# Refining a minibinder against a DUF2218 protein

The target was a DUF2218 domain-containing protein from Roseobacteraceae.

Target sequence: MQLHSTFSTQRGGRYLSALCHHFGRKVEAWCDADTGWVTFPFGRCDLKQDVSGLRLVISATSQADLDRVVQVVTSHLERFAFLEHPELEWNHPAETSPSAMSEPTPHH

Starting design, a 92-residue minibinder: MSEEALKLLEEIRKNARKLANKQLSKLEPGSPEYELIEEVRDSIEDDVDQLTDYIKDGDEEGYEQFLEYFSKMLPKHLYFLKNFSEVIKRAQ

Here is the predicted structure of the unmutated complex.
């Protein structure tokens, strides 16, 4: 099960690093300048940033765990980006959620 | 100037760690109280990291705006760390 969100910002790299380093104190996490991920016991968050902003992809095996990842990530991003007033909208793939993500990635 | 800010931020980090670790040494790892103290310590760490990075990136606007937020939150976090036993006692 997955949800996606995008936050438009010029500081995407900073928030990516902040999220990964913060959670990395307790769980397995990693990032470079443009990508990162965090693995919670109850789910996962993948991050990418570019000049337009920060993209987040959240994954979990149950709706309850998906909601936990959403809440944890959203609350921390809102704190790090307090002055930009992020308003995250989490969108799920429609009825074809696995197919929407399964297109071959261009970076083989 | 920016070197002085970096030194002050590092002192804040060290003080927050000292206060938090004093409380953590009295608490059962994994307990709700232990996790509350860890969360406050980590919040201060994150804020110091953010301010440090704004300085290093030369993002003066980001630094000034986030510093205003930090200046309001840090006293509340330090009070919590210093007075944890009293705070928990009042909350029952």
């Amino acid at each position: 099960m997955q949800l996606h969100s995008t936050f438009s910002t010029q500081r995407g790299g900073r928030y990516l690093s902040a999220l990964c380093h913060h959670f990395g104190r307790k769980v397995e996490a990693w990032c470079d300048a443009d990508t990162g991920w965090v693995t919670f016991p109850f789910g996962r968050c993948d991050l990418k940033q570019d000049v337009s902003g920060l993209r987040l992809v959240i994954s979990a095996t149950s709706q309850a765990d998906l909601d936990r990842v959403v809440q944890v990530v959203t609350s921390h991003l809102e704190r790090f980006a307090f002055l930009e007033h992020p308003e995250l909208e989490w969108n799920h793939p429609a009825e074809t959620s696995p197919s929407a993500m399964s297109e071959p990635t261009p970076h083989h | 100037m920016s070197e002085e800010a970096l030194k002050l931020l590092e002192e804040i980090r060290k003080n927050a760690r000292k206060l938090a670790n004093k409380q953590l040494s009295k608490l059962e790892p994994g307990s709700p109280e232990y996790e509350l103290i860890e969360e406050v310590r980590d919040s201060i760490e994150d804020d110091v990291d953010q301010l440090t990075d704004y300085i290093k990136d030369g993002d003066e606007e980001g630094y000034e705006q986030f510093l205003e937020y930090f200046s309001k939150m840090l006293p509340k976090h330090l009070y919590f760390l210093k007075n944890f036993s009293e705070v928990i006692k009042r909350a029952q």

All structures and outcomes here came from computational prediction, and no binding was measured in the laboratory.

The starting design met the target mainly through its second helix, where acidic side chains faced a positively charged surface. Binder Glu38 paired with target Lys26, Asp46 and Asp49 with target Arg25, Asp46 and Asp47 with target Arg79, and Asp53 and Asp57 with target Arg14. In the following loop, Asp59 reached target Arg11. From the binder's third helix, Gln65 and Tyr69 rested against target Leu83 and Phe82, respectively.

Each mutant was built on the running best, initially this design, and compared with it.

## E45Y/Y54Q

In the binder's second helix, Glu45 grazed target Arg25, while Tyr54 lay against target Arg11 and Arg14. The calculation disfavored replacing the pair. The mutant could not be placed reliably, so its contacts were unknown. Glutamine may have lacked the broad face that tyrosine offers arginines, but either replacement could have been responsible.

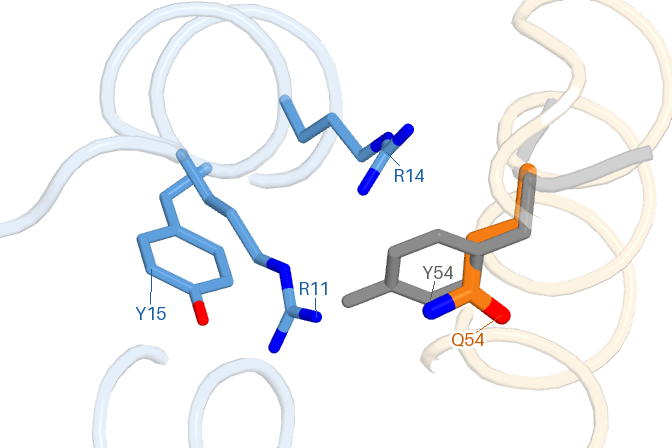
Y54Q near target Arg11, Arg14 and Tyr15, with the old side chain gray, the new one orange and target residues blue. Throughout, dashed lines are the polar contacts of just the one model drawn; the discussion ignores those that don't recur across predictions.

## E45Y/D59Q

This mutant combined the same Glu45 replacement with one at binder Asp59, the loop residue paired with target Arg11. It was predicted to be harmful, and its position on the target was uncertain. Both replacements removed negative charge near arginines, a plausible cost, though neither was tested alone.

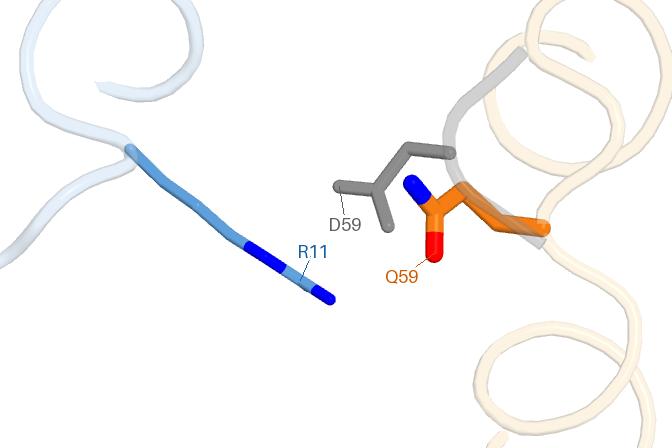
D59Q beside target Arg11.

## S43N

Binder Ser43, in the second helix, only brushed target Arg79. Asparagine was predicted to be harmless but brought no gain. With no dependable placement to explain the tie, the starting design stayed.

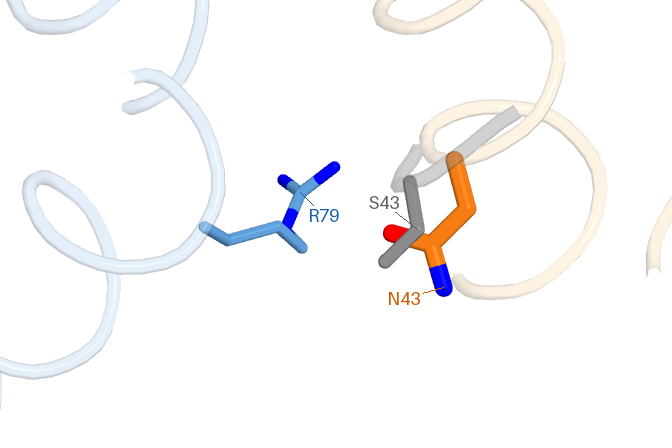
S43N beside target Arg79.

## Q65L

Gln65, in the binder's third helix, leaned on target Leu83. The calculation was indifferent to leucine, which touched the same residue. A more hydrophobic side chain apparently added little here, and it was not kept.

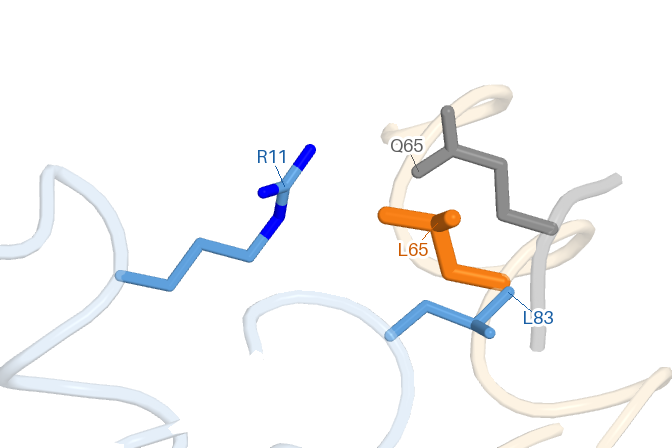
Q65L with target Arg11 and Leu83.

## Q50M

Gln50, in the binder's second helix, lay against target Arg14 and hydrogen-bonded to the backbone of target Phe80. Methionine was favored by the calculation and entered the running best. It gave up the hydrogen bond but nestled against target Arg14, Tyr15 and Phe80, while binder Asp46 settled against target Arg79. A flexible, nonpolar chain probably suited this aromatic patch better than an amide.

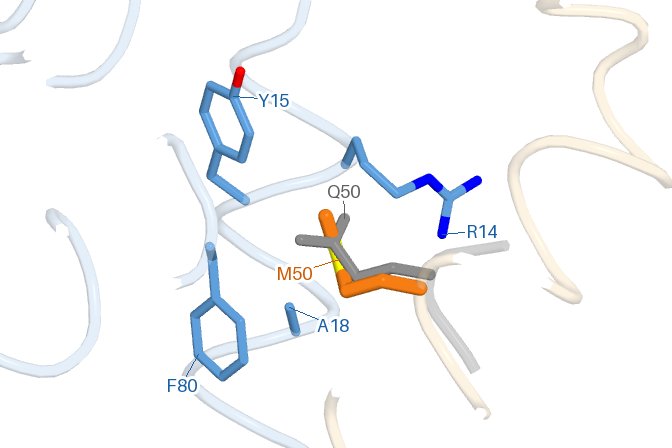
Q50M among target Arg14, Tyr15, Ala18 and Phe80.

## M50E

The binder's new Met50, seated against target Arg14, Tyr15 and Phe80, was next exchanged for glutamate. This was predicted to be very harmful, and no trustworthy arrangement of the complex emerged. Despite the nearby arginine, burying a charge against aromatic rings was probably costly.

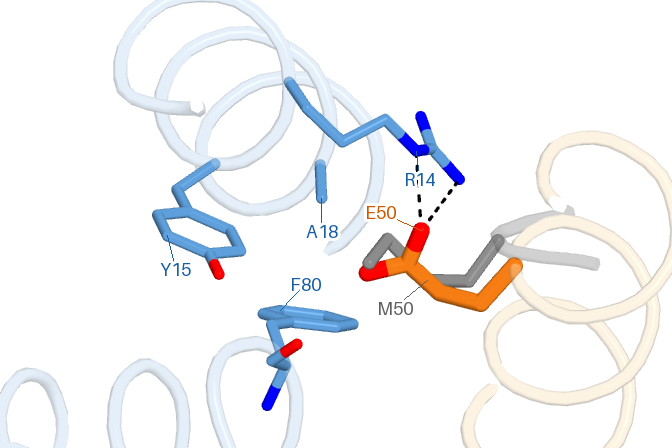
M50E among target Arg14, Tyr15, Ala18 and Phe80.

## D42W/D47E

In the running best, the second-helix residues Asp42 and Asp47 formed salt bridges with target Lys26 and Arg79, respectively. The double replacement was predicted to be helpful and was carried forward.

Trp42 lay across target Arg25 and Lys26, whereas Glu47 found no lasting partner. Binder Glu39 took over the Lys26 salt bridge from Glu38, and Asp46 lost its close fit against target Arg79. Tryptophan seemed the likelier source of the gain, since a broad ring can cover the hydrocarbon stems of basic side chains, but this mutant did not isolate it.

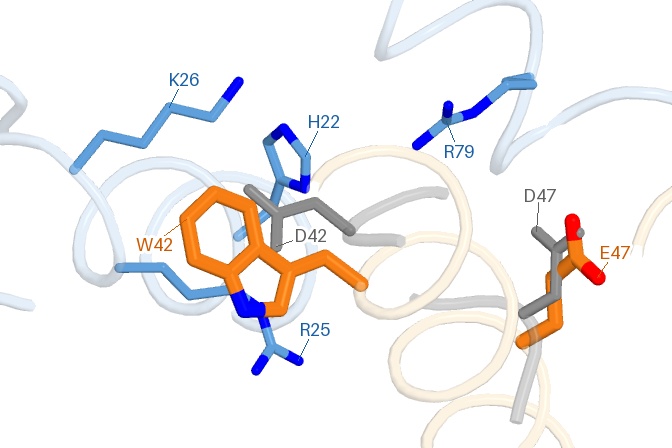
D42W/D47E with target His22, Arg25, Lys26 and Arg79.

## E39K/E45M/D46Q/D53N

These replacements removed acids along the binder's second helix. Glu39 had paired with target Lys26, Glu45 had skimmed target Arg25, and Asp53 had paired with target Arg14. Asp46 had hydrogen-bonded to target His22, touched Phe80, and bridged Arg25 and Arg79.

The calculation strongly disfavored the mutant and could not settle on a binding arrangement. Losing so much negative charge against a basic surface was the likely cause, although no single position could be blamed.

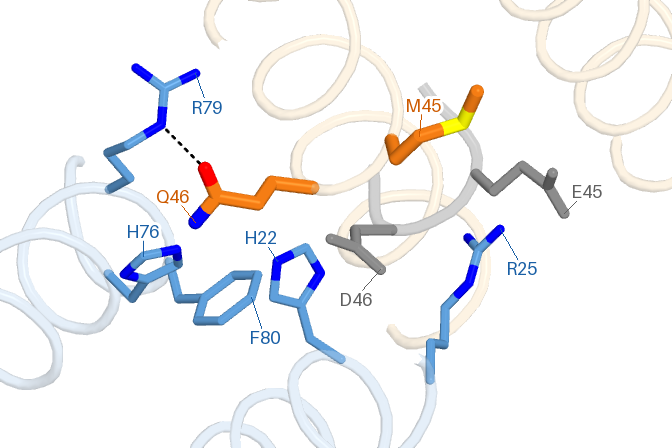
D46Q and E45M near target His22, Arg25, Arg79 and Phe80.

## D59E/F66Y

The binder's loop residue Asp59 paired with target Arg11, and Phe66, in the third helix, rested on target Phe80. Together, the replacements were predicted to be harmful.

Glu59 reached both target Arg11 and Arg14. Tyr66 traded Phe80 for contact with target Leu83 and a hydrogen bond to the backbone of target Arg79. Binder Tyr54 also gained a hydrogen bond to target Arg11. These reasonable-looking contacts did not explain the setback.

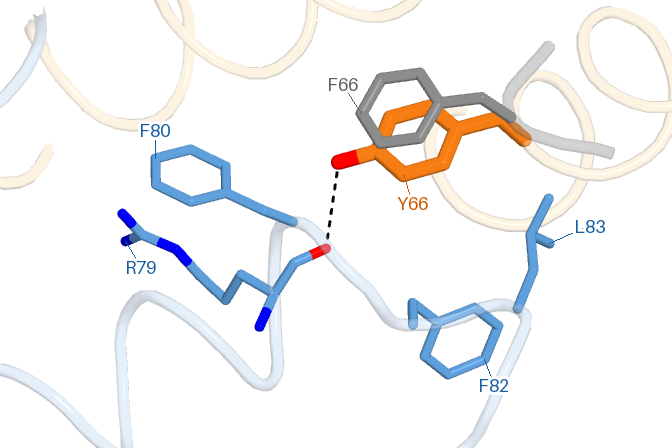
F66Y with target Arg79, Phe80, Phe82 and Leu83.

## W42E

Binder Trp42 covered target Arg25 and Lys26. Glutamate in its place was disfavored by the calculation. It still touched Arg25 and made a salt bridge with Lys26, but binder Glu39 lost its own bridge to that lysine. The mutant thus seemed to swap one ion pair for another while sacrificing the ring's broad surface.

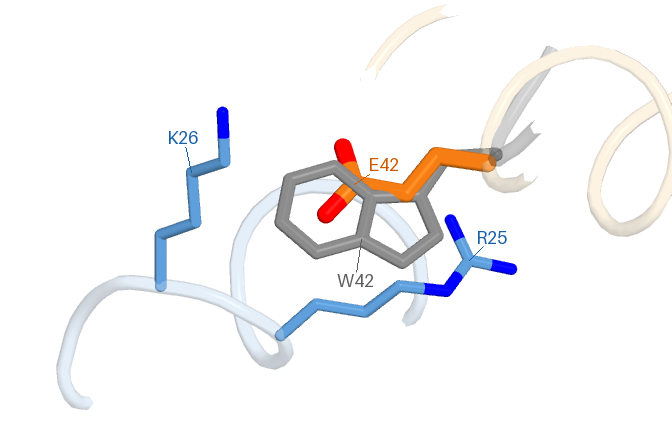
W42E beside target Arg25 and Lys26.

## R41E/E47D/D59E/F66Y

Neither Arg41 nor Glu47, in the binder's second helix, had a stable target partner. Binder Asp59 still paired with target Arg11, and Phe66 still rested on target Phe80. The calculation favored this mutant, making it the running best.

Glu41 remained without a steady contact, and the restored Asp47 just reached target Arg79. Glu59 bridged target Arg11 and Arg14, Tyr66 lay against target Phe82 and Leu83, and Tyr54 hydrogen-bonded to target Arg11. Meanwhile, binder Asp49 and Asp53 lost their salt bridges, and Asp46 fitted less closely against target His22.

Because D59E/F66Y alone had been disfavored, R41E, E47D or both made the difference in this setting. Charge reversal at position 41 may have improved long-range attraction to the basic target.

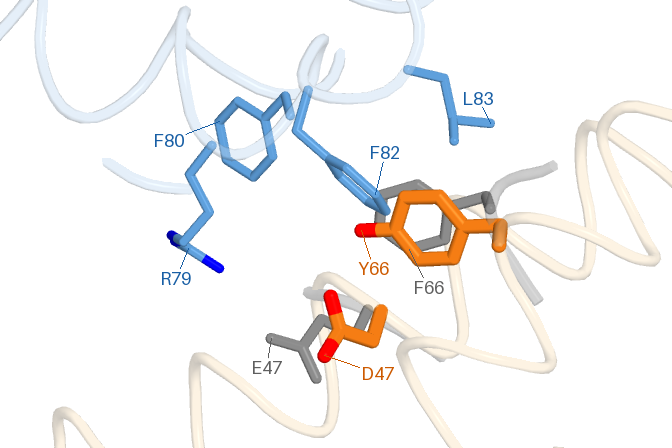
F66Y and E47D with target Arg79, Phe80, Phe82 and Leu83.

## S43A/D46F/Y54L/E59P

Binder Ser43 grazed target Arg79, and Asp46 engaged target His22, Arg25, Arg79 and Phe80. Binder Tyr54 touched target Arg11, Arg14 and Leu83, while Glu59 paired with Arg11 and Arg14. Replacing them together was predicted to be severely harmful, leaving no credible model of the complex. The loss of salt bridges and hydrogen bonds offered one explanation, and proline might also have distorted the loop.

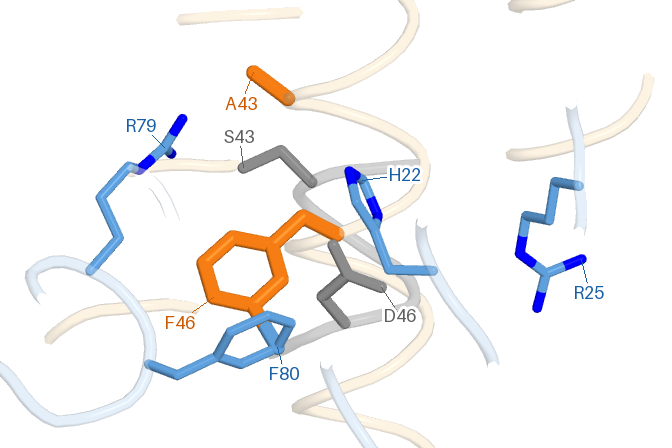
D46F and S43A near target His22, Arg25, Arg79 and Phe80.

## W42Y

Tyrosine replaced binder Trp42 over target Arg25 and Lys26. The change was predicted to be harmless, with no advantage, so tryptophan stayed. Tyr42 covered the same residues, while binder Glu38 regained its bridge to target Lys26 and Asp46 its fit against target His22. Together with W42E, this suggested that an aromatic face mattered more than the particular ring.

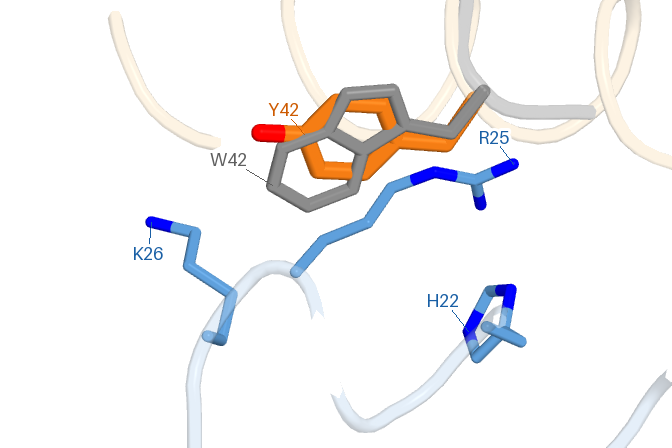
W42Y with target His22, Arg25 and Lys26.

## E38D/W42E/Y54Q/Y69I

Binder Glu38 only brushed target Lys26. Among the binder's rings, Trp42 covered target Arg25 and Lys26, Tyr54 met target Arg11, Arg14 and Leu83, and Tyr69 touched target Phe82. This mutant was heavily disfavored by the calculation, and its placement was unreliable. W42E had already been disfavored alone, and removing further aromatic surface may have compounded the loss.

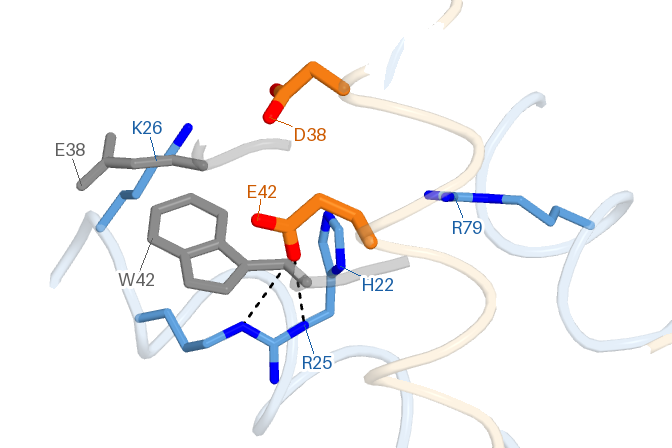
W42E and E38D near target His22, Arg25, Lys26 and Arg79.

## S43Q/Y66L

Binder Ser43 lay at the fringe of target Arg79, and Tyr66 pressed against target Phe82 and Leu83. The predicted effect of this pair was very harmful.

Gln43 remained marginal, while Leu66 scarcely reached Phe82 and Leu83. Binder Met50 and Asp53 lost contact with target Arg14, although Asp46 regained its fit against target His22 and Asp49 its bridge to target Arg25. Leucine may have been too small to fill the ring's place, but a contribution from S43Q could not be excluded.

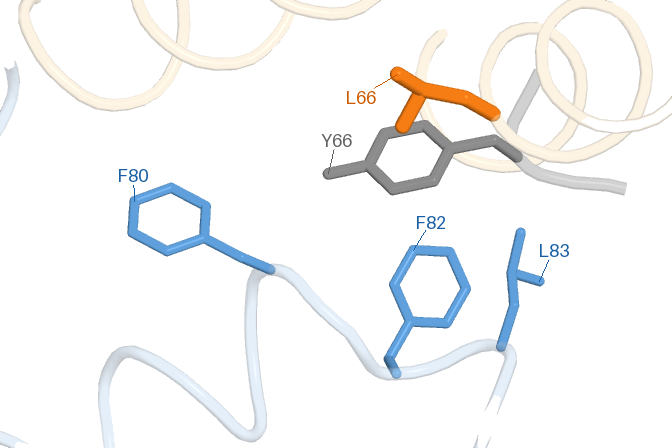
Y66L with target Phe80, Phe82 and Leu83.

## E45D/D49N

In the binder's second helix, Glu45 skimmed target Arg25, and Asp49 now only grazed target His21. These replacements were predicted to be helpful and joined the running best. Asp45 formed a salt bridge with Arg25, while Asn49 stayed at the edge of His21. The shorter acid may have positioned its charge better, though the two replacements were not separated.

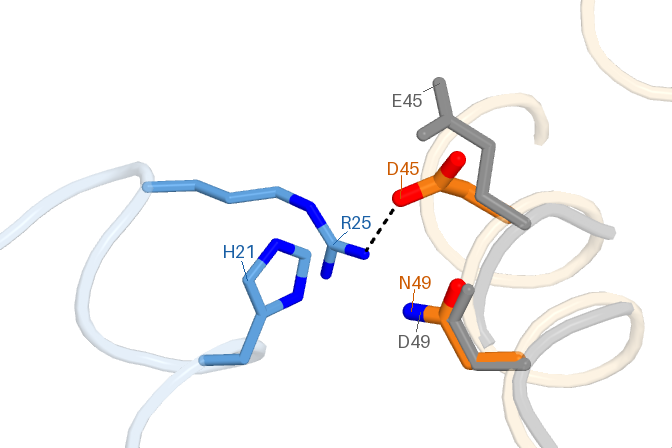
E45D/D49N with target His21 and Arg25.

## D45E/M50Q/D57E/E59A

Binder Asp45 paired with target Arg25, Asp57 with target Arg14, and Glu59 with target Arg11 and Arg14. Met50 occupied the target's Arg14, Tyr15 and Phe80 patch. The calculation disfavored this mutant by a wide margin.

Glu45 and Glu57 kept their salt bridges, showing that glutamate could also reach Arg25. Gln50 recovered its hydrogen bond to the Phe80 backbone but lost methionine's nonpolar contacts, and Ala59 had no steady partner. Those losses were the likeliest causes, consistent with the earlier gain from Q50M alone.

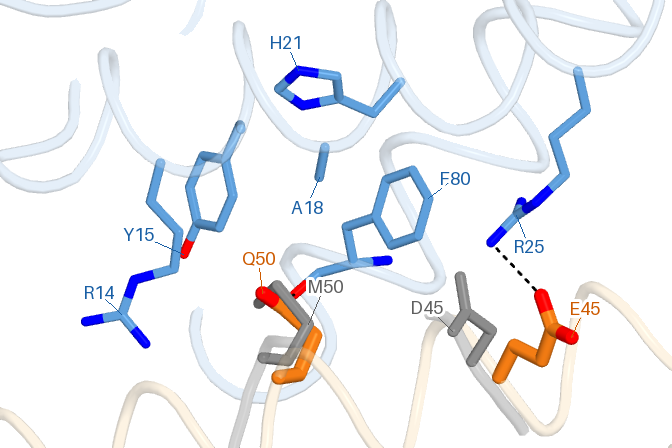
M50Q and D45E near target Arg14, Tyr15, Arg25 and Phe80.

## The final design

The best design overall carried R41E/D42W/E45D/D49N/Q50M/D59E/F66Y, with position 47 back at its original aspartate. The calculation favored it greatly over the start and modelled its interface with confidence.

Final sequence: MSEEALKLLEEIRKNARKLANKQLSKLEPGSPEYELIEEVEWSIDDDVNMLTDYIKDGEEEGYEQYLEYFSKMLPKHLYFLKNFSEVIKRAQ

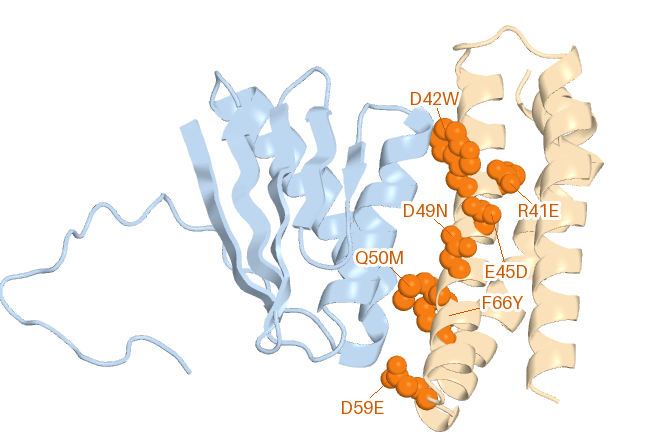
The whole final complex, with the target pale blue, the binder pale orange and side chains that differ from the start as orange spheres.

## What this target wants from a binder

The predictions favored acidic side chains facing the target's arginines. In the final model, binder Asp45 and Asp46 paired with target Arg25, Asp46 and Asp47 with Arg79, Asp57 and Glu59 with Arg14, and Glu59 also with Arg11. Support for these came mostly from contacts and combined replacements.

Single replacements gave the clearest evidence. Binder position 50 favored nonpolar methionine against target Tyr15 and Phe80, and position 42 favored tryptophan or tyrosine over target Arg25 and Lys26. Less directly, the predictions supported rings at binder position 54, against target Arg11 and Arg14, and at positions 66 and 69, around target Phe82. Position 65 accepted glutamine or leucine.

The predictions argued against stripping several acids or rings at once, and against glutamate at positions 42 and 50. Even on this basic surface, those two sites favored broad or nonpolar contact over another negative charge.